Target, the DUF1918 domain-containing protein from Actinomycetes: MNAHRGDEILLQPPGAGHPVRDGEVIGVDDPDGFPPYLVRWSDGRTTLLYPGPDAQVKHLHGCGSPPDPTQD

Starting antibody Fv, with heavy and light chains each numbered sequentially: VH: QVQLQQPGAELVKPGASVKMSCKASGYTFTDHALTWVKQRPGQGLEWIGDIVTIDGITNYNEKFKSKATLTVDTSSSTAYMQLRSLTSEDSAVYYCAREGPSYGGESVGLDYWGQGTSVTVSS VL: DIVLTQSPVSLAVSLGQRATISCRASESADKYGYYTLYWYQQKPGQAPKLLIYRASNLASGIPARFSGSGSRTDFTLTIHPVEADDVATYYCQQLYSITITFGGGTKLEIK

Predicted complex (target, then binder):
Amino acid sequence: MNAHRGDEILLQPPGAGHPVRDGEVIGVDDPDGFPPYLVRWSDGRTTLLYPGPDAQVKHLHGCGSPPDPTQD
Amino acid sequence: QVQLQQPGAELVKPGASVKMSCKASGYTFTDHALTWVKQRPGQGLEWIGDIVTIDGITNYNEKFKSKATLTVDTSSSTAYMQLRSLTSEDSAVYYCAREGPSYGGESVGLDYWGQGTSVTVSS
Amino acid sequence: DIVLTQSPVSLAVSLGQRATISCRASESADKYGYYTLYWYQQKPGQAPKLLIYRASNLASGIPARFSGSGSRTDFTLTIHPVEADDVATYYCQQLYSITITFGGGTKLEIK
Repeated sequence: MNAHRGDEILLQPPGAGHPVRDGEVIGVDDPDGFPPYLVRWSDGRTTLLYPGPDAQVKHLHGCGSPPDPTQD
Repeated sequence: QVQLQQPGAELVKPGASVKMSCKASGYTFTDHALTWVKQRPGQGLEWIGDIVTIDGITNYNEKFKSKATLTVDTSSSTAYMQLRSLTSEDSAVYYCAREGPSYGGESVGLDYWGQGTSVTVSS
Repeated sequence: DIVLTQSPVSLAVSLGQRATISCRASESADKYGYYTLYWYQQKPGQAPKLLIYRASNLASGIPARFSGSGSRTDFTLTIHPVEADDVATYYCQQLYSITITFGGGTKLEIK
């Protein structure tokens, strides 16, 4: 899993049809974006997250999402 | 070796303010929020509020919004709580505690605590 | 507002027997499919210590004679066998959105 400050974390527990929690990465110590992540959750709490299989990253760049290598 | 060091006692007069410290060591200070808890003699635990140490964002128990101010100094790995307009009701032990990590979305809770600062408000 | 109701307020248990402490939450403690219920031990004159996180997981260094169980609004801390070192007050705690709430505490004594 790879994330940077400004990315969104979505949590979807096993058996849930939709993400049940979301937050913004506000800190990452690893320059390559490896966990853990300091996450500000939309409910107002901030925690240091060691992501599990329920976690997904959404890269919230406008048009600046990382290029898909297949498009070059 | 996570430690949260608090001064043992503060003796203060009614109407005054007190600012107490919580010095963290043994971990990356900006990775964890710090929570403050009140305990009056012979009574239970009461949440005051917490502070996100990387950016100073706070959450307060409504009961304490006019009483307590939480701040941090990241250069010294120290959190502070100031209590204002002290009365005898403020005589208590005040703990700081670290908010532990979350694993797969589930938080560990308050995994390390300071030994508390005993505030005595006396006339 | 969240209310955590602990029962009993106090209990006395013989060494080697089972102590059972109950915590009832006014709002579900497994919000979003995650547990938000915790247990703390506070010995006289000491800071609280985390015992159980996420309802049933032992914190680091906590002996296996402590266990947590329950779901949604009804939770139990069990100590078996009770030892003299277990004389303390036990608090449940819930995290609900930004709010942290503690139960009123349960004092365990040896009879």

Every structure and binding outcome here is a computed prediction, not a measurement.

## Candidate 1: heavy E99→Q + S102→N

These substitutions are predicted to be very harmful to binding. Heavy E99 forms a salt bridge with target R45, which neutral glutamine cannot reproduce. Heavy S102 hydrogen-bonds to target T47, lies against L49, and pairs its backbone with L48 and Y50. The candidate has no reliable docked structure, and either change could be responsible.

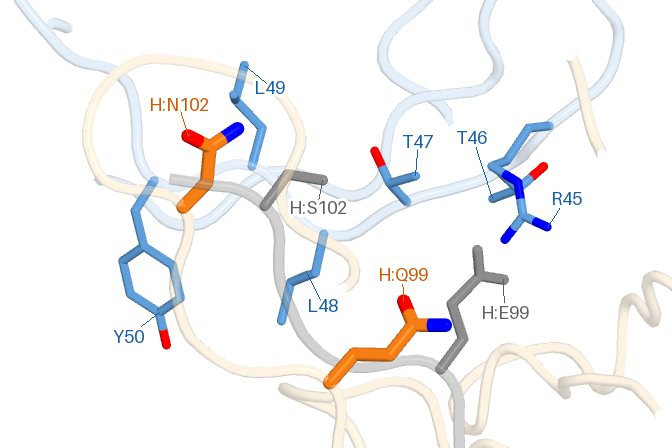
Heavy E99→Q + S102→N beside target R45 through Y50, with old side chains gray, new ones orange and target residues blue. Each close-up shows one of several predicted models, with close polar atoms joined by dashes; the text follows the consensus of the predictions, so the two can differ.

## Candidate 2: heavy Y103→D

The heavy Y103→D variant is predicted to bind far worse. The original ring rests against target Y50, and with aspartate no convincing complex forms. A short, charged side chain is probably a poor partner for that aromatic surface.

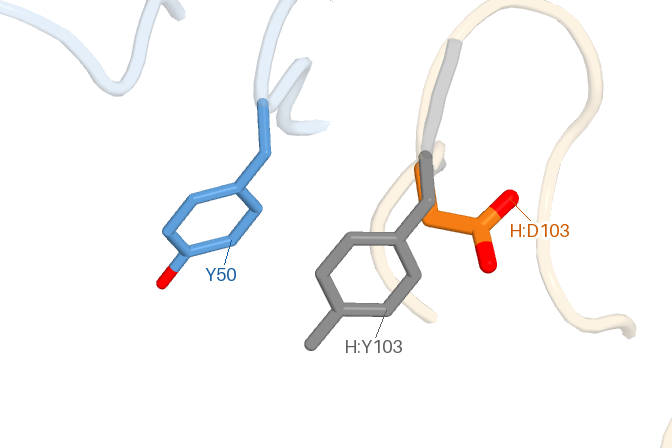
Heavy Y103→D beside target Y50.

## Candidate 3: heavy P101→T

With heavy P101→T, predicted binding goes down sharply. The proline also lies against target Y50, and without it the docking becomes uncertain. Proline restricts the backbone, so it may additionally hold the CDR-H3 loop in shape for pairing with the target strand.

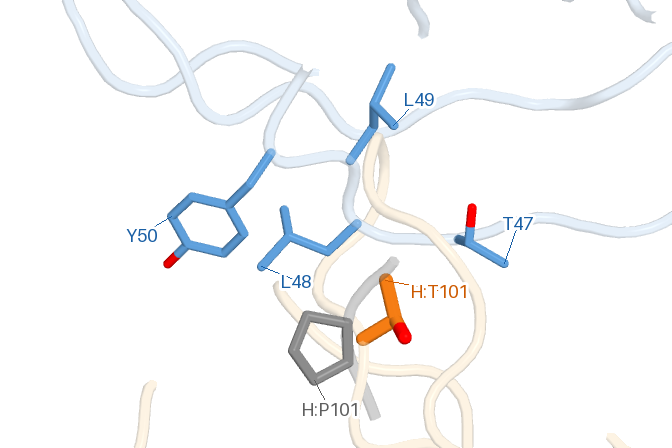
Heavy P101→T, overlaid on the earlier pose, near target T47 through Y50.

## Candidate 4: heavy I54→G + G105→S + light Y34→F + I100→L

This set falls far below the running best in predicted binding. Glycine removes the hydrophobic contact of heavy I54 with target L38. Phenylalanine lacks the hydroxyl that lets light Y34 hydrogen-bond to target D54, and the contact with target P13 also disappears. Heavy 105 stays peripheral, while light 100 loses a faint contact with target R45. The first two changes are plausible causes, though neither is isolated.

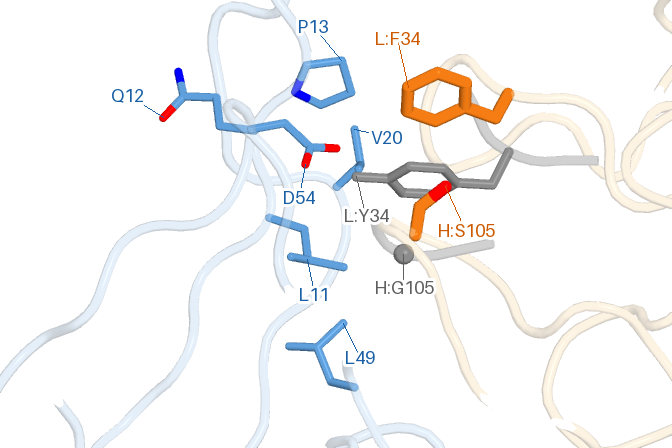
Heavy G105→S and light Y34→F near target L11, P13, L49 and D54.

## Candidate 5: heavy P101→K

As a result of heavy P101→K, much predicted affinity is lost. Flexible, charged lysine replaces the ring beside target Y50, and no dependable binding arrangement emerges. Since threonine fares similarly, the loss of proline itself is the likely cause.

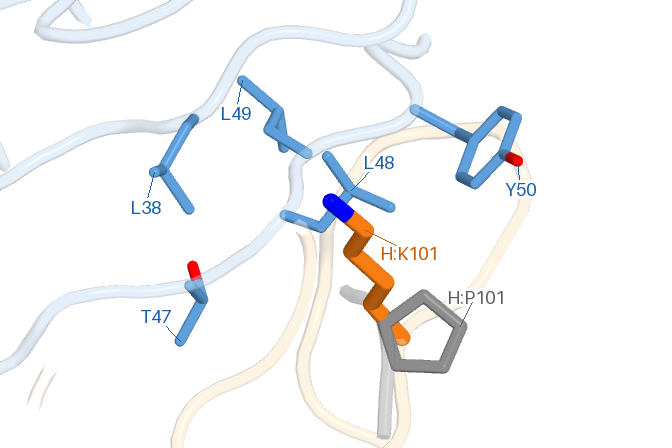
Heavy P101→K, overlaid on the earlier pose, near target L38 and T47 through Y50.

## Candidate 6: light S97→A

For predicted binding, light S97→A is inconsequential. Serine and alanine both merely graze target D43 and R45, suggesting that the hydroxyl contributes little. The starting design remains the running best.

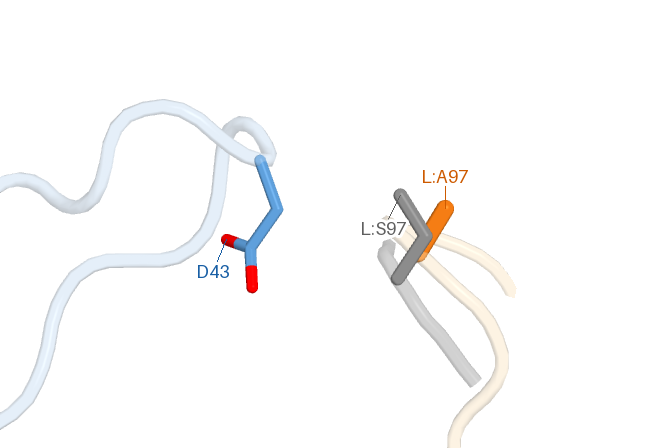
Light S97→A beside target D43.

## Candidate 7: heavy S102→H + light L95→K

This variant is predicted to bind much worse, and its placement on the target is unresolved. Histidine may crowd the strand where heavy S102 hydrogen-bonds. Light L95 lies against target R45, so lysine there could bring like charges together. The two effects cannot be separated.

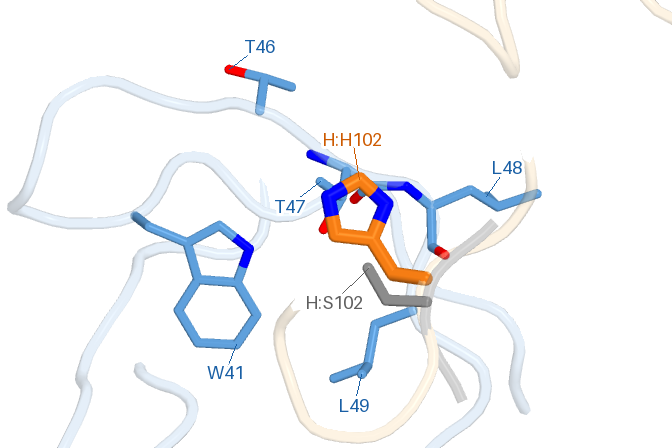
Heavy S102→H, overlaid on the earlier pose, near target W41 and T46 through L49.

## Candidate 8: heavy Y103→W + light L95→A

Predicted binding drops steeply with these substitutions. Tryptophan presents a larger ring to target Y50, while alanine removes most of the side chain that meets target R45. No trustworthy complex results, so retaining an aromatic residue at heavy 103 is insufficient in this combination.

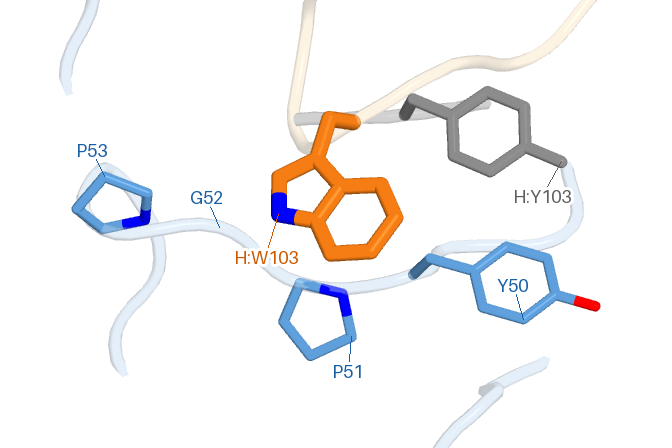
Heavy Y103→W beside target Y50 through P53.

## Candidate 9: heavy D50→Y

Heavy D50→Y greatly underperforms the running best in the predictions. Like heavy E99, the aspartate forms a salt bridge with target R45. Tyrosine removes that charge and adds bulk, either of which could explain why the antibody no longer docks convincingly.

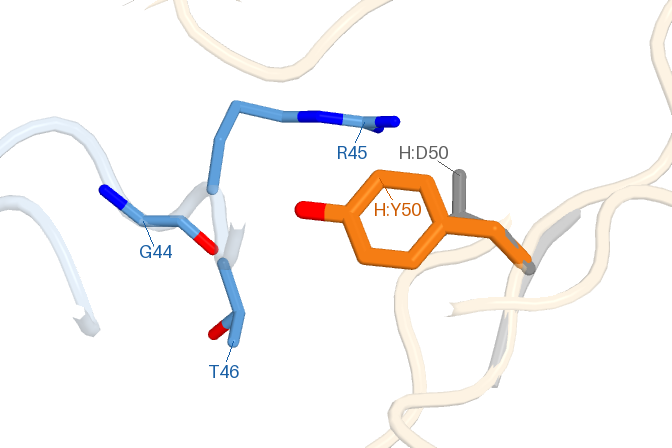
Heavy D50→Y, overlaid on the earlier pose, near target G44, R45 and T46.

## Candidate 10: light S97→R

With light S97→R, predicted affinity is neither gained nor lost. Arginine only brushes target R45 and forms no salt bridge with D43, while heavy P101 gains contact with target L48. Tolerance of both alanine and arginine suggests an exposed position. The substitution is not retained.

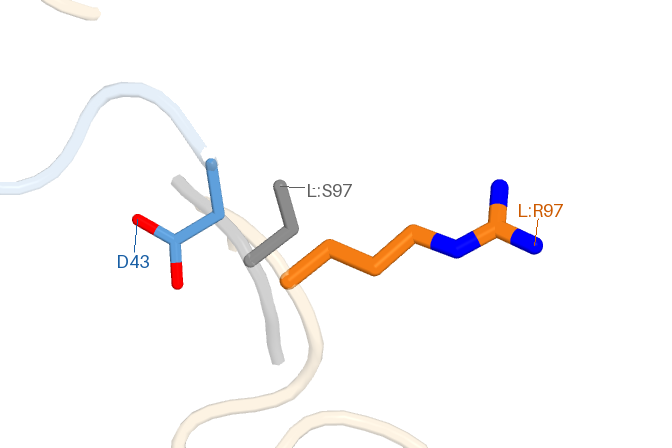
Light S97→R beside target D43.

## Candidate 11: heavy Y103→L + light S97→I

This pair is strongly harmful to predicted binding and leaves no reliable pose. Leucine is hydrophobic but lacks the flat ring that meets target Y50. Because light 97 tolerates other replacements, suspicion falls on heavy Y103→L, although isoleucine is not tested alone.

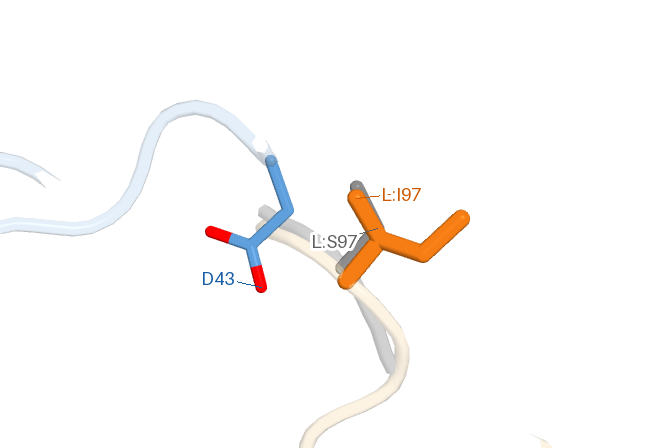
Light S97→I, overlaid on the earlier pose, near target D43.

## Candidate 12: heavy V52→Q + N59→L + S102→I + G104→F

This variant is predicted to bind worse. Heavy Q52 trades packing against target T46 for a hydrogen bond to its backbone and, like heavy L59, leans on target R45. Heavy I102 loses the hydrogen bond to target T47 but nestles against W41, T47 and L49, while heavy F104 reaches target G52. Both keep their backbone pairing. Light I98 loses contact with target G44. The added packing does not yield a better design, and the contacts single out no cause.

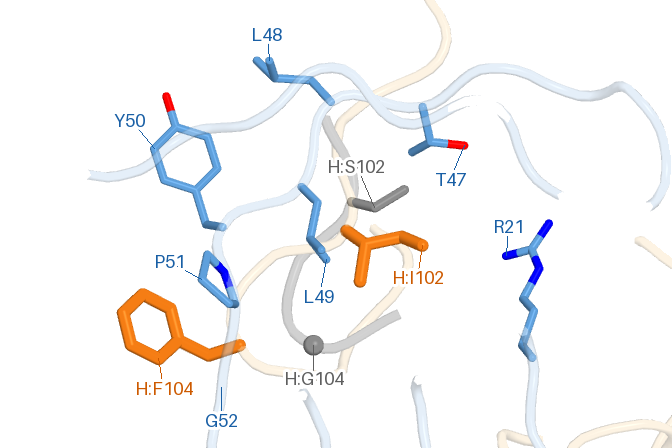
Heavy S102→I and G104→F near target R21 and T47 through G52.

## Candidate 13: heavy V52→N + D55→E

Predicted binding goes up with this pair, which becomes the running best. Heavy N52 keeps contact with target T46 and adds a hydrogen bond. The longer heavy E55 preserves the salt bridge with target R40 while lying against I26 and R40. Elsewhere, light Y32 reaches target P19, heavy H32 leaves target L48, and light I98 loses its backbone hydrogen bond to target R45. Extending existing contacts may explain the gain, but neither substitution can claim it alone.

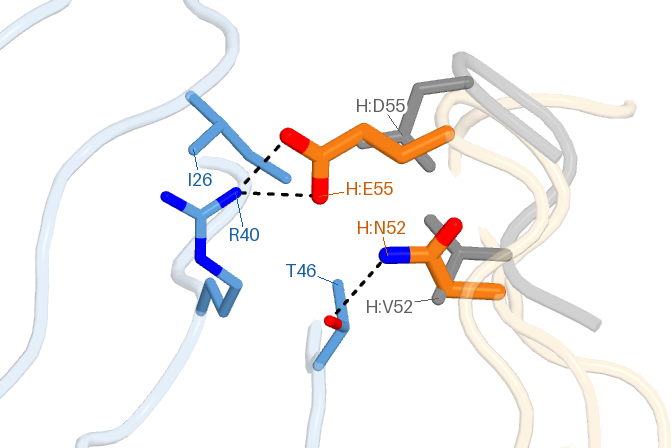
Heavy V52→N + D55→E beside target I26, R40 and T46.

## Candidate 14: heavy D31→L

Heavy D31→L underperforms the running best in predicted binding. The aspartate touches target L48 and sits near the like charge of target D29. Leucine removes that repulsion and contacts both residues, and heavy H32 returns to target L48. These seemingly favorable contacts do not explain the decline.

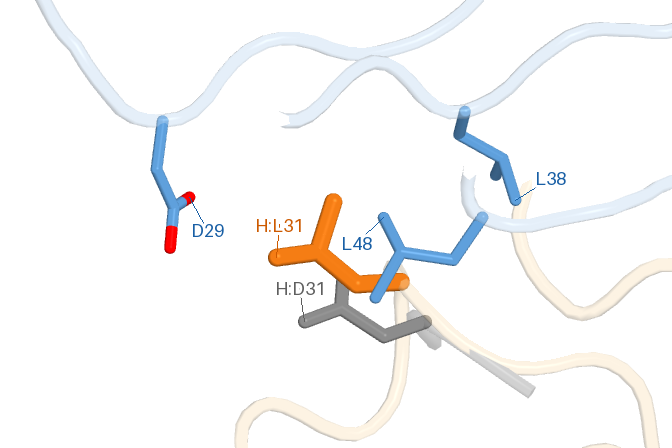
Heavy D31→L near target D29, L38 and L48.

## Candidate 15: heavy D31→L + N52→V + light D30→E + I98→T

Predicted affinity is gained with this set, and it becomes the running best. Heavy L31 now rests against target G27 and L48, heavy T28 hydrogen-bonds to target D29, and heavy H32 again meets target L48. Heavy V52 keeps contact with target T46 without the hydrogen bond. Light E30 still only skims target H18, and light T98 holds target G44 and R45 but releases D43.

There are apparent costs: heavy S102 loses contact with target L49, heavy G104 loses its backbone bond to target Y50, and light K31 approaches the like-charged target R21. Since heavy D31→L alone is unfavorable, the gain depends on at least one accompanying substitution.

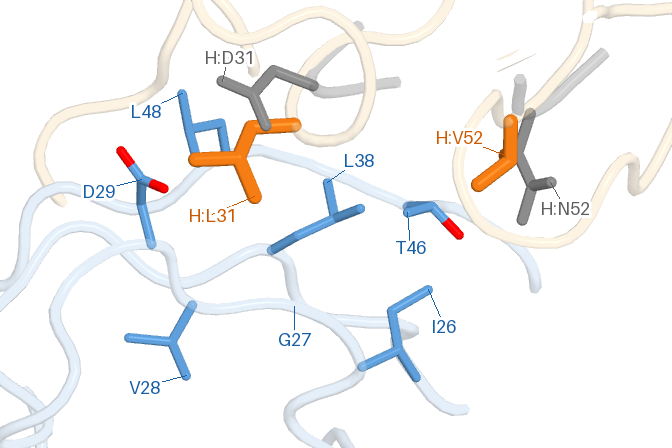
Heavy D31→L and N52→V near target G27, D29, T46 and L48.

## Candidate 16: heavy S102→R + G104→Y

For predicted binding, these substitutions are severely harmful. Heavy S102 pairs its backbone with target L48 and Y50, and heavy G104 sits loosely beside target L11, L49, Y50 and D54. Two large side chains may disrupt this close approach, as no credible docked structure remains.

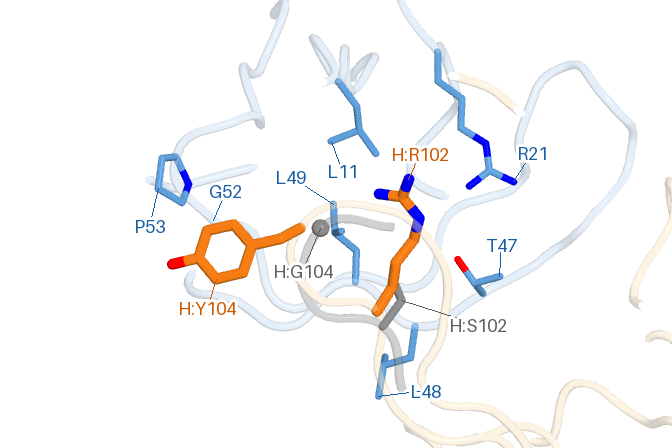
Heavy S102→R + G104→Y near target L11, R21, L48 and L49.

## Candidate 17: heavy S102→I + Y103→F + S107→I + light G33→D

This variant is predicted to bind far worse and finds no dependable pose. It alters the residue paired with the target strand and removes the hydroxyl from the ring beside target Y50. It also enlarges heavy 107, near target R45, and adds charge at light 33, near target P14 and H18. Heavy I102 permits docking in candidate 12, so it need not be the cause.

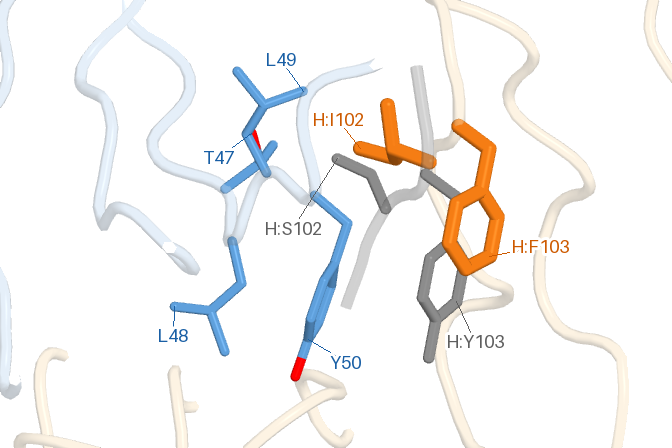
Heavy S102→I and Y103→F beside target T47 through Y50.

## Candidate 18: heavy E55→D

With heavy E55→D, predicted binding goes up, and the substitution is kept. Both acids form a salt bridge with target R40, so the contacts leave the gain unexplained. The shorter aspartate may sacrifice less flexibility on binding in this background.

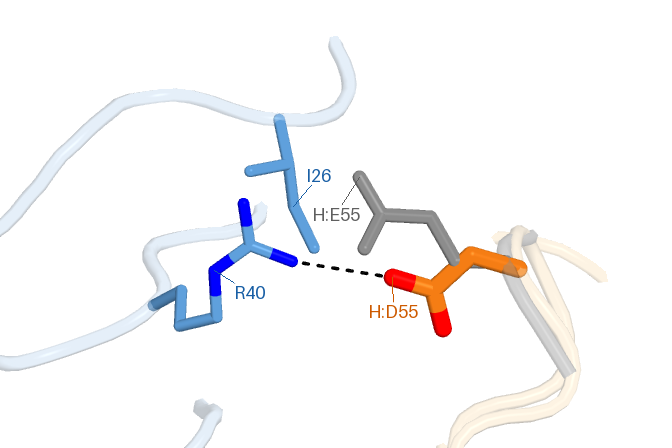
Heavy E55→D beside target I26 and R40.

## What the predictions favor

Candidate 18 is the best design overall, with a confidently modeled interface and far better predicted binding than the start. Heavy 52 and 55 have returned to their original residues, leaving heavy D31→L + light D30→E + I98→T as the net substitutions.

Final sequence: VH: QVQLQQPGAELVKPGASVKMSCKASGYTFTLHALTWVKQRPGQGLEWIGDIVTIDGITNYNEKFKSKATLTVDTSSSTAYMQLRSLTSEDSAVYYCAREGPSYGGESVGLDYWGQGTSVTVSS VL: DIVLTQSPVSLAVSLGQRATISCRASESAEKYGYYTLYWYQQKPGQAPKLLIYRASNLASGIPARFSGSGSRTDFTLTIHPVEADDVATYYCQQLYSTTITFGGGTKLEIK

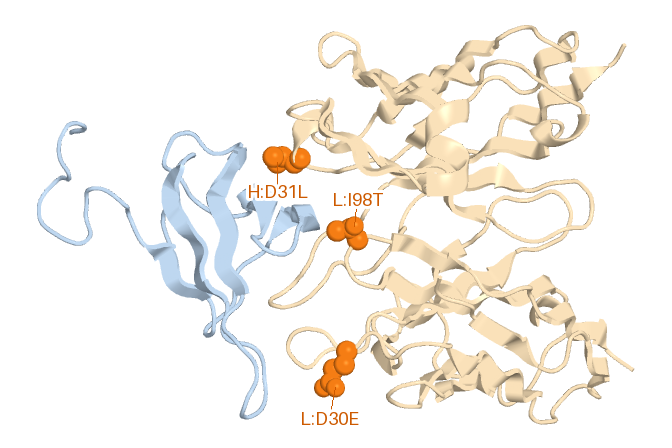
The final complex, with the target pale blue, the binder pale orange and side chains that differ from the start as orange spheres.

The predictions favor a CDR-H3 loop that pairs its backbone with target L48 and Y50 through heavy S102, flanked by P101 and Y103 against target Y50. Every candidate altering these three residues fares worse, although serine is only ever replaced alongside other changes.

The target's arginines favor acidic partners. In the final model, heavy D55 meets target R40, heavy E99 meets R45, and heavy E106 reaches both R21 and R45. Heavy D50 is also worth preserving, given the large predicted loss with tyrosine.

Around these, the models favor uncharged side chains that fit closely: heavy V52 at target T46, heavy I54 at I26 and L38, heavy L31 and H32 at L48, light L95 and T98 at R45, and light Y32 at P13, P19 and R21. Light 97 accepts alanine or arginine without predicted benefit.

The changes to avoid are removing acids near target R45, replacing the proline or tyrosine beside target Y50, and loading CDR-H3 with bulky side chains. Heavy L31 is favored only in combination, so a promising contact needs to be judged together with the substitutions that accompany it.